# Minibinder mutants against a bacterial EthD family reductase

The target is an EthD family reductase from bacteria.

Target sequence: MIRVLTLYPSKEGSKFNFDYYINKHMKLVRDRLGDSLLKDEVDQGLGTIEPGTPAPFQVVCHMWFNSMDEMRESMGTHGPELVADIPNYTDIVPVSQVSEISVS

Starting binder sequence: PSREFILAAKKFKARVQGLLEKAKKGEKPPEVVLKSLMQDAEINFGPYANDPRIKEDFQDVKEILAQAIALR

Predicted complex (target, then binder):
């Protein structure tokens, strides 16, 4: 099972419209990726484990896929349209990480 | 890779070519879009950089995006 993280770094002066992200962007994501997307979760950063320390990422999206091939096929097909929506909610360039889930 | 995925590389190329043409006309695509498309291209097509069915389109996508970024 594969997890894709989309990490939005905390950045001074950046903008992130969270209501648009969860109500519009993530709806678009689910609609386009369809059955290939097993689950999605969105987190808002609260900080680090050290008190008073700002979160390195203000928003994190988690996506689950059955396999690397299914993830690449789905994301490769729909990615450009999903990326085109980013300016509607943020000016932050996200960081993506693809991981194999070894223990859950 | 599937036939649909090979076609996705061609569609990706067409979309980024459209962005480059807009950039040449002064309609500068947002930096976040161009940089995110570069990351997407690397993640999704990078593993097939030596596959003859994808190789040329992937290389073209990177070159097109680099040109569009440079025009900003």
């Amino acid at each position: 099972m594969i997890r894709v993280l989309t990490l939005y770094p905390s950045k001074e002066g950046s903008k992130f419209n969270f209501d648009y992200y969860i109500n519009k962007h993530m709806k678009l994501v689910r609609d386009r990726l369809g059955d290939s997307l097993l689950k999605d979760e969105v987190d808002q950063g609260l900080g680090t484990i050290e008190p008073g320390t700002p979160a390195p990422f203000q928003v994190v999206c988690h996506m689950w896929f059955n396999s690397m091939d299914e993830m690449r096929e789905s994301m490769g097909t729909h990615g450009p349209e999903l990326v085109a929506d980013i300016p509607n909610y943020t000016d932050i360039v996200p960081v993506s990480q693809v991981s194999e889930i070894s223990v859950s | 890779p599937s036939r649909e995925f090979i076609l996705a590389a061609k569609k990706f190329k067409a979309r980024v070519q459209g962005l480059l043409e807009k950039a040449k006309k002064g309609e500068k695509p947002p930096e976040v879009v161009l940089k995110s498309l570069m990351q997407d291209a690397e993640i999704n097509f990078g593993p097939y950089a030596n596959d003859p069915r994808i190789k040329e389109d992937f290389q073209d996508v990177k070159e097109i995006l680099a040109q569009a970024i440079a025009l900003r």

Nothing here comes from measurement: all structures and all effects on binding are predicted.

1. Carrying histidine in place of Asp40 and phenylalanine in place of Ile43, the binder is predicted to bind about as well as the starting sequence. On the binder's second helix, His40 rests on target Val83, which aspartate only grazes. Phe43 meets target Met71 and Val98, giving up isoleucine's contact with target Ser96 and its backbone hydrogen bond to target Arg72. Binder Gln39 also loses its hydrogen bond to target Pro94, so gains and losses may cancel. The starting sequence remains the parent sequence, the best so far and the basis for the next mutant.

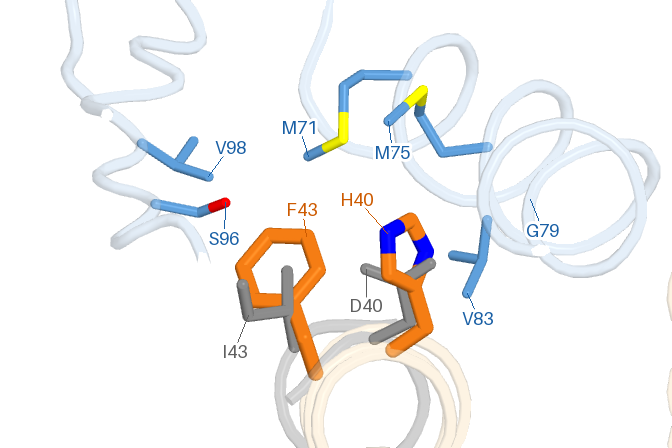
His40 and Phe43 near target Met71, Val83, Ser96 and Val98, with old side chains gray, new ones orange and target residues blue. Throughout, dashed lines are the polar contacts of just the one model drawn; the description keeps to bonds found in a majority of the models.

2. If the binder takes aspartate in place of Glu4 and lysine in place of Arg15, it is expected to bind about as strongly as the parent sequence. Both mutations lie on the first helix and conserve charge. Asp4 still puts a negative charge beside target Glu73, and Lys15 lies against target Pro80 as arginine does. Neither is kept.

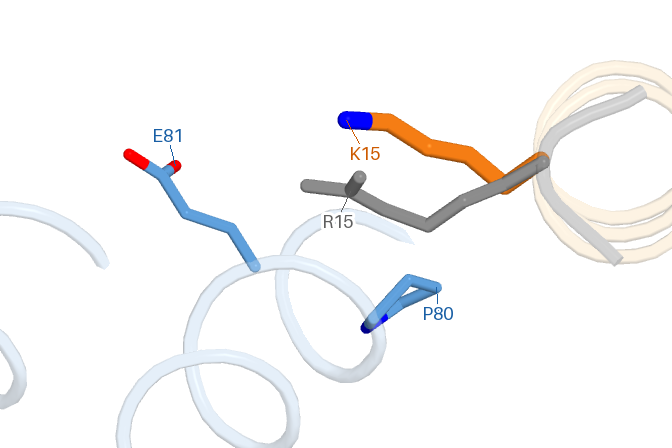
Lysine in place of Arg15, beside target Pro80 and Glu81.

3. The binder bearing threonine in place of Ser2 is predicted to hold the target about as well as the parent sequence. Serine, in the N-terminal loop, hydrogen bonds to target Glu73, whereas threonine hardly reaches it. That bond therefore seems to contribute little here. Ser2 stays.

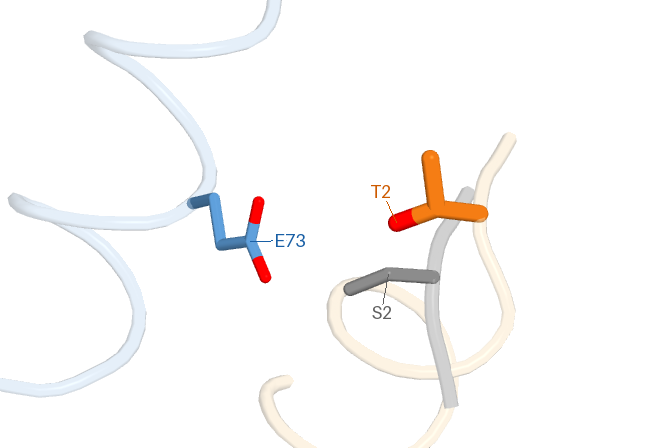
Threonine in place of Ser2, near target Glu73.

4. Lysine in place of Glu4, together with leucine in place of Asn44, appears to help predicted binding greatly. Lys4 lies against target Glu73, removing a close pairing of negative charges. On the second helix, Asn44 touches target Met75 and Gly76, while leucine settles against target Met71, Arg72 and Met75 and hydrogen bonds to that arginine through its backbone. Relief of repulsion and better burial of the methionines are both plausible causes, and this mutant cannot separate them. Both mutations enter the parent sequence.

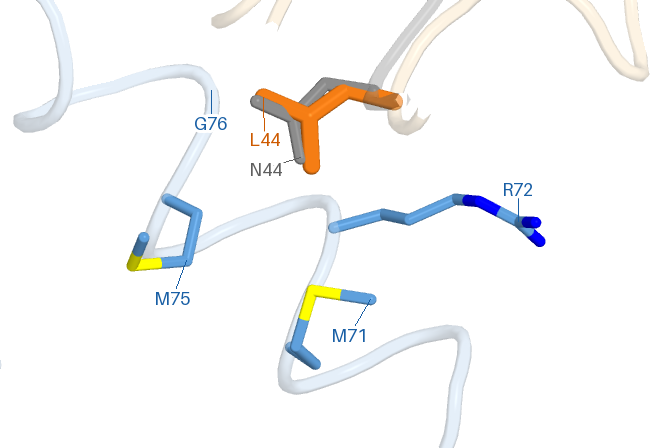
Leucine in place of Asn44, among target Met71, Arg72, Met75 and Gly76.

5. Swapping in methionine in place of Phe5 is predicted to give a stronger binder. Either side chain reaches from the first helix to target Arg72 and Glu73, and the mutant adds a contact between binder Lys11 and target Thr77. Flexible methionine may fit along these long charged side chains better than a rigid ring, though the contacts do not establish this. Met5 is carried forward.

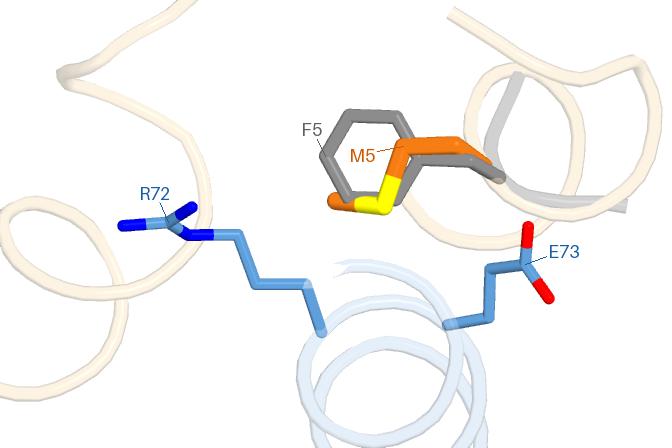
Methionine in place of Phe5, beside target Arg72 and Glu73.

6. Carrying proline in place of Ala8 and alanine in place of Gln39, the binder is predicted to bind far worse than the parent sequence. Ala8 sits against target Gly76 and Thr77; proline shifts to Glu73 and Gly76, and binder Ser2 loses its hydrogen bond. Ala39 cannot make glutamine's hydrogen bond to the backbone of target Pro94 and finds no lasting partner. Proline, lacking an amide hydrogen, may also distort the first helix. Either mutation could be responsible, and both are dropped.

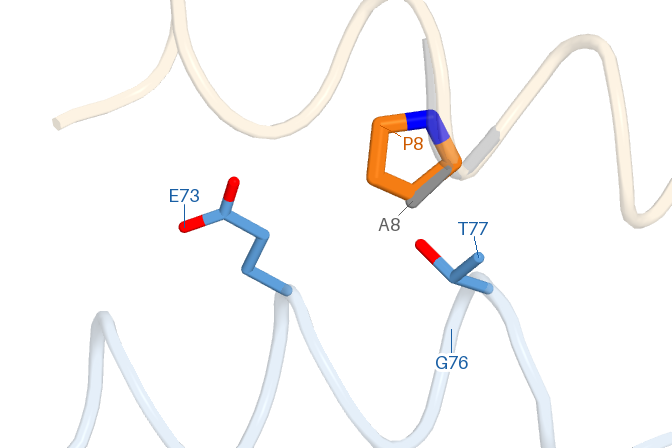
Proline in place of Ala8, near target Glu73, Gly76 and Thr77.

7. If the binder takes glutamine in place of Met5 and tyrosine in place of Leu44, it is expected to bind less strongly. Gln5 keeps methionine's neighbors and adds a hydrogen bond to the backbone of target Glu73. Tyr44 lies on target Met71, Met75 and Gly76, but loses leucine's packing and backbone hydrogen bond with target Arg72. Both mutations bring polar groups to sites that may prefer nonpolar ones. The parent sequence is unchanged.

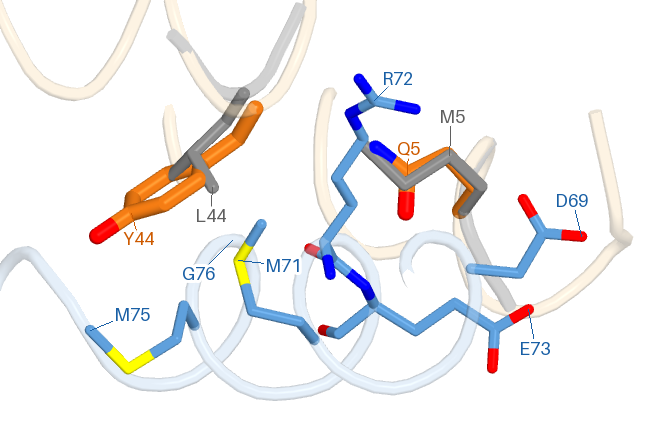
Tyrosine in place of Leu44 and glutamine in place of Met5, around target Met71, Arg72, Glu73 and Met75.

8. The binder bearing methionine in place of Val33 is predicted to hold the target far less well than the parent sequence. Valine, on the second helix, fits against target Val83 and Pro87. Methionine retains Pro87 but exchanges Val83 for Ala84. This suggests a snug nonpolar site that suits a short branched side chain and cannot house a long one. Val33 stays.

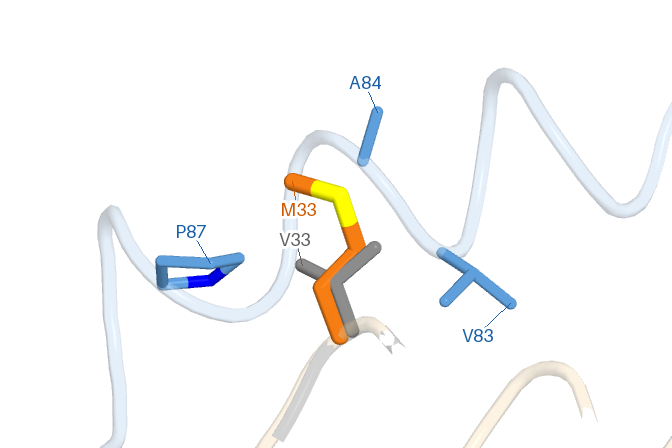
Methionine in place of Val33, near target Val83, Ala84 and Pro87.

9. Serine in place of Ile43 appears to hurt predicted binding. The backbone of Ile43 hydrogen bonds to target Arg72, whereas Ser43 only brushes that residue. Since serine has the same backbone atoms, the effect is probably indirect: a bulky nonpolar side chain may help position this end of the second helix. That would fit the tolerance of phenylalanine in mutant 1. Ile43 is retained.

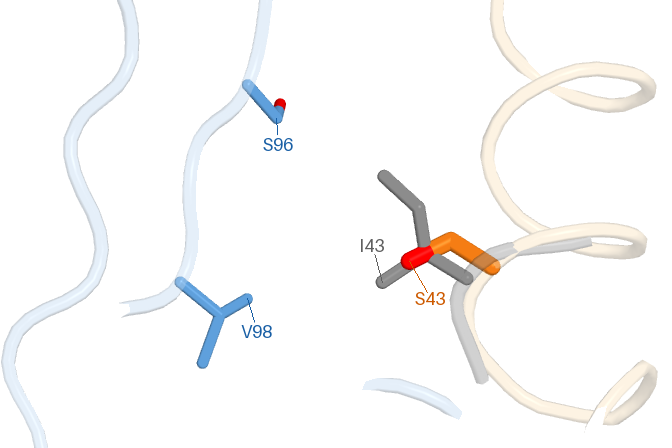
Serine in place of Ile43, shown with target Ser96 and Val98.

10. Putting threonine in place of Ser36 is predicted to make the binder stronger. Serine, in the middle of the second helix, touches target Val83; threonine keeps that contact and also reaches target Ile86 and Pro94. Its extra methyl group probably fills a small nonpolar gap while preserving the hydroxyl. Thr36 joins the parent sequence.

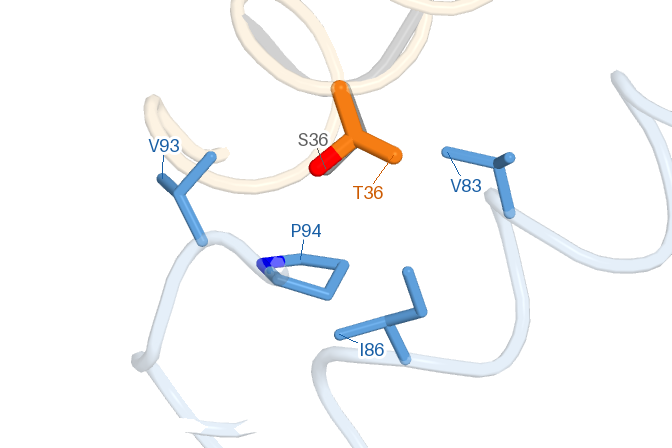
Threonine in place of Ser36, among target Val83, Ile86, Val93 and Pro94.

11. Carrying glutamine in place of Met5, the binder is predicted to bind worse than the parent sequence. Glutamine again lies along target Arg72 and Glu73 and hydrogen bonds to the latter's backbone, while binder Ala8 loses touch with target Thr77. The new bond may not repay the cost of taking an amide out of water. Glutamine could thus account for the decline in mutant 7, leaving the effect of Tyr44 uncertain. Met5 stays.

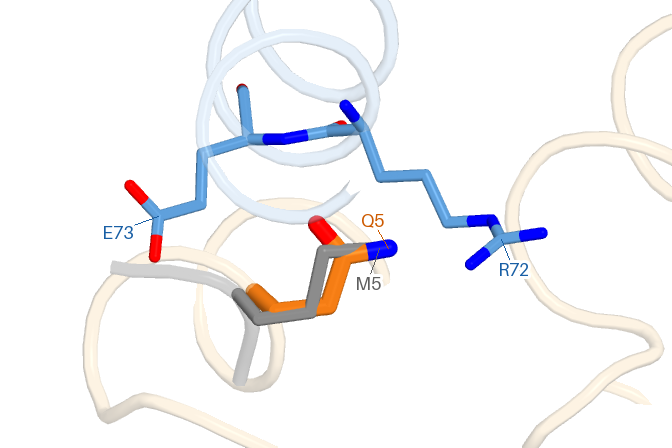
Glutamine in place of Met5, beside target Arg72 and Glu73.

12. If the binder takes isoleucine in place of Pro30 and arginine in place of Gln39, it is expected to bind less strongly. Ile30 touches target Pro87 as proline does, and Arg39 keeps the hydrogen bond to the backbone of target Pro94 while also leaning on that residue. The contacts do not explain the decline, although losing proline might loosen the loop before the second helix. Neither mutation is kept.

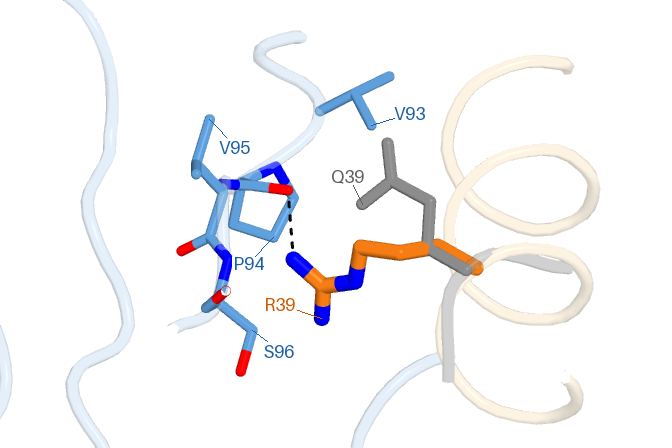
Arginine in place of Gln39, near target Val93, Pro94, Val95 and Ser96.

13. The binder bearing tyrosine in place of both Arg15 and Val32 is predicted to hold the target less well than the parent sequence. Tyr15 adds target Ala84 to arginine's contacts with Pro80 and Glu81. Tyr32, early in the second helix, gains a hydrogen bond to the backbone of target Thr90 but leaves Ile86. Binder Lys35 also parts from target Val93, and binder Thr36 from target Ile86 and Pro94. The ring at position 32 may prop the helix away, though Tyr15 could share responsibility. Both are dropped.

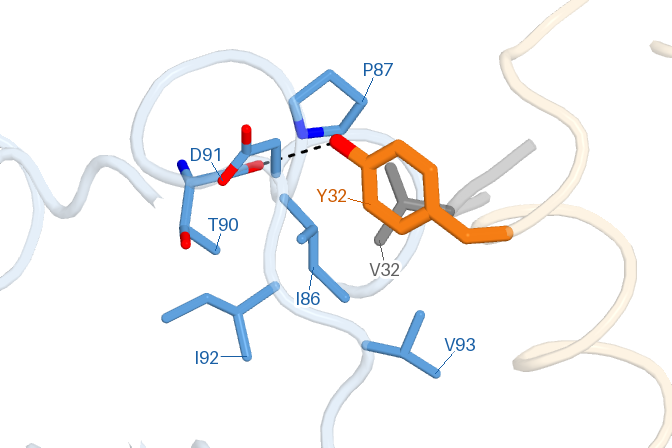
Tyrosine in place of Val32, near target Ile86, Pro87, Thr90, Asp91 and Val93.

14. Aspartate in place of Ser2, together with glutamate in place of Ala8, appears to hurt predicted binding severely. Asp2 exchanges serine's hydrogen bond to target Glu73 for a position near the like-charged target Asp69. Glu8 hydrogen bonds to target Thr77 but gives up alanine's contact with Gly76. Binder Lys4 gains a salt bridge to target Glu73, while binder Met5 loses that neighbor and binder Ile43 loses its bond to target Arg72. Repulsion and crowding may outweigh the new polar contacts. The parent sequence stands.

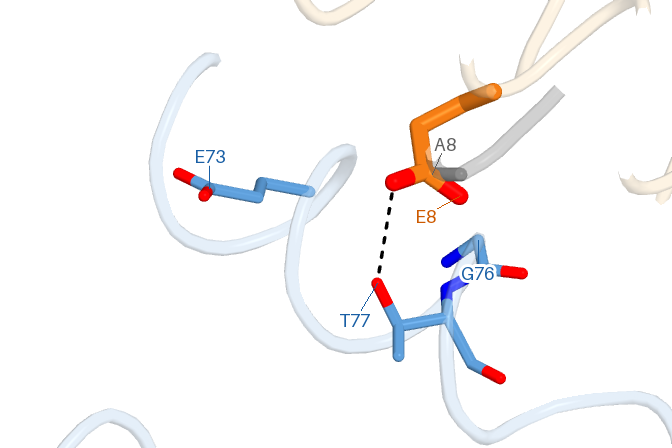
Glutamate in place of Ala8, near target Glu73, Gly76 and Thr77.

15. Swapping in lysine in place of Arg15 and leucine in place of Val32 is predicted to leave an about equally good binder. Lys15 keeps target Pro80 but lets go of Glu81. Leu32 covers target Ile86, Pro87, Asp91 and Val93, just as valine does. Both mutations preserve side chain character, which probably explains their tolerance. Neither is carried forward.

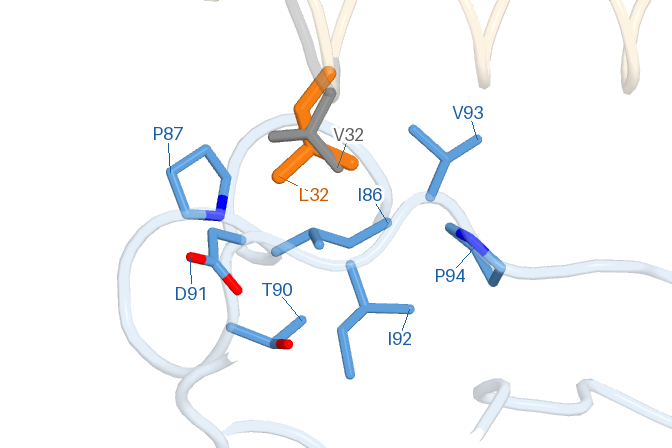
Leucine in place of Val32, among target Ile86, Pro87, Asp91 and Val93.

16. Carrying only leucine in place of Val32, the binder is predicted to bind much like the parent sequence. Leucine again keeps valine's partners, which suggests that mutant 15 conceals no large opposing effects. In both mutants binder Thr36 loses contact with target Ile86 at no evident cost, so threonine's advantage may owe more to target Val83 and Pro94. Val32 stays.

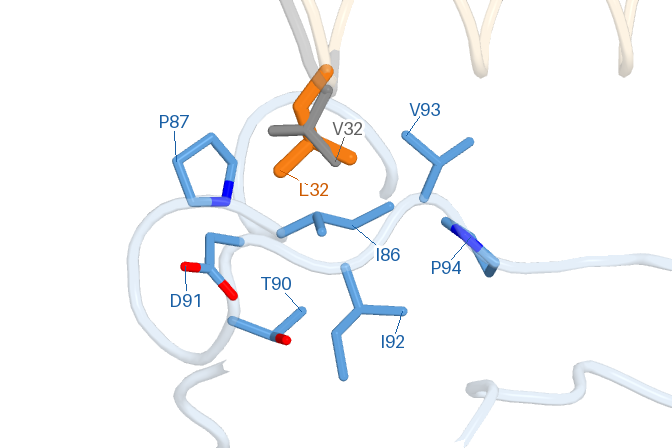
Leucine in place of Val32, shown with target Ile86, Pro87, Val93 and Pro94.

The best design overall is mutant 10, with lysine in place of Glu4, methionine in place of Phe5, threonine in place of Ser36 and leucine in place of Asn44. It is predicted to bind far better than the starting sequence, and its interface is modelled with confidence.

Final binder sequence: PSRKMILAAKKFKARVQGLLEKAKKGEKPPEVVLKTLMQDAEILFGPYANDPRIKEDFQDVKEILAQAIALR

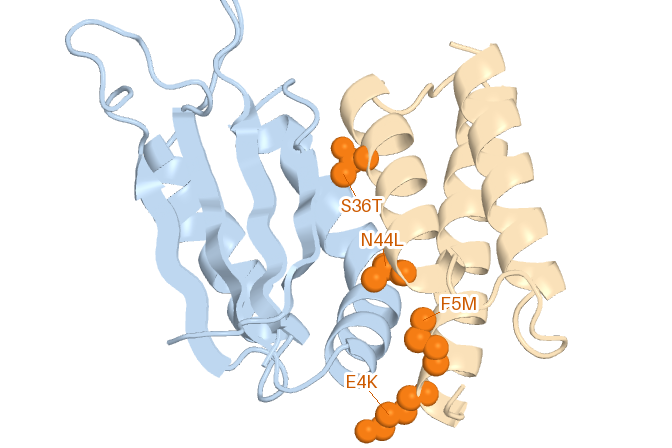
The whole final complex, with the target pale blue, the binder pale orange and side chains that differ from the start as orange spheres.

Against this target, the predictions favor a second helix with closely fitted, mostly nonpolar side chains. Binder Val32, Val33, Thr36 and Leu37 cover the patch formed by target Pro80, Val83, Ile86, Pro87, Val93 and Pro94. Size matters here: threonine improves on serine at 36, valine and leucine serve equally at 32, and methionine is strongly disfavored at 33. Farther along, Gln39 bonds to the target backbone, and isoleucine is preferred to serine at 43. Leu44 against target Arg72 and Met75 is favored jointly with Lys4 beside target Glu73.

On the first helix, the predictions favor flexible, nonpolar methionine at 5 and keeping a small alanine at 8, opposite target Gly76 and Thr77, while arginine or lysine serves at 15. Paired mutations argue more tentatively against acidic residues near target Asp69 and Glu73, proline or glutamate at 8, a large ring at 32 and replacing Pro30. They also suggest that an extra hydrogen bond is a poor trade when it disturbs close packing nearby.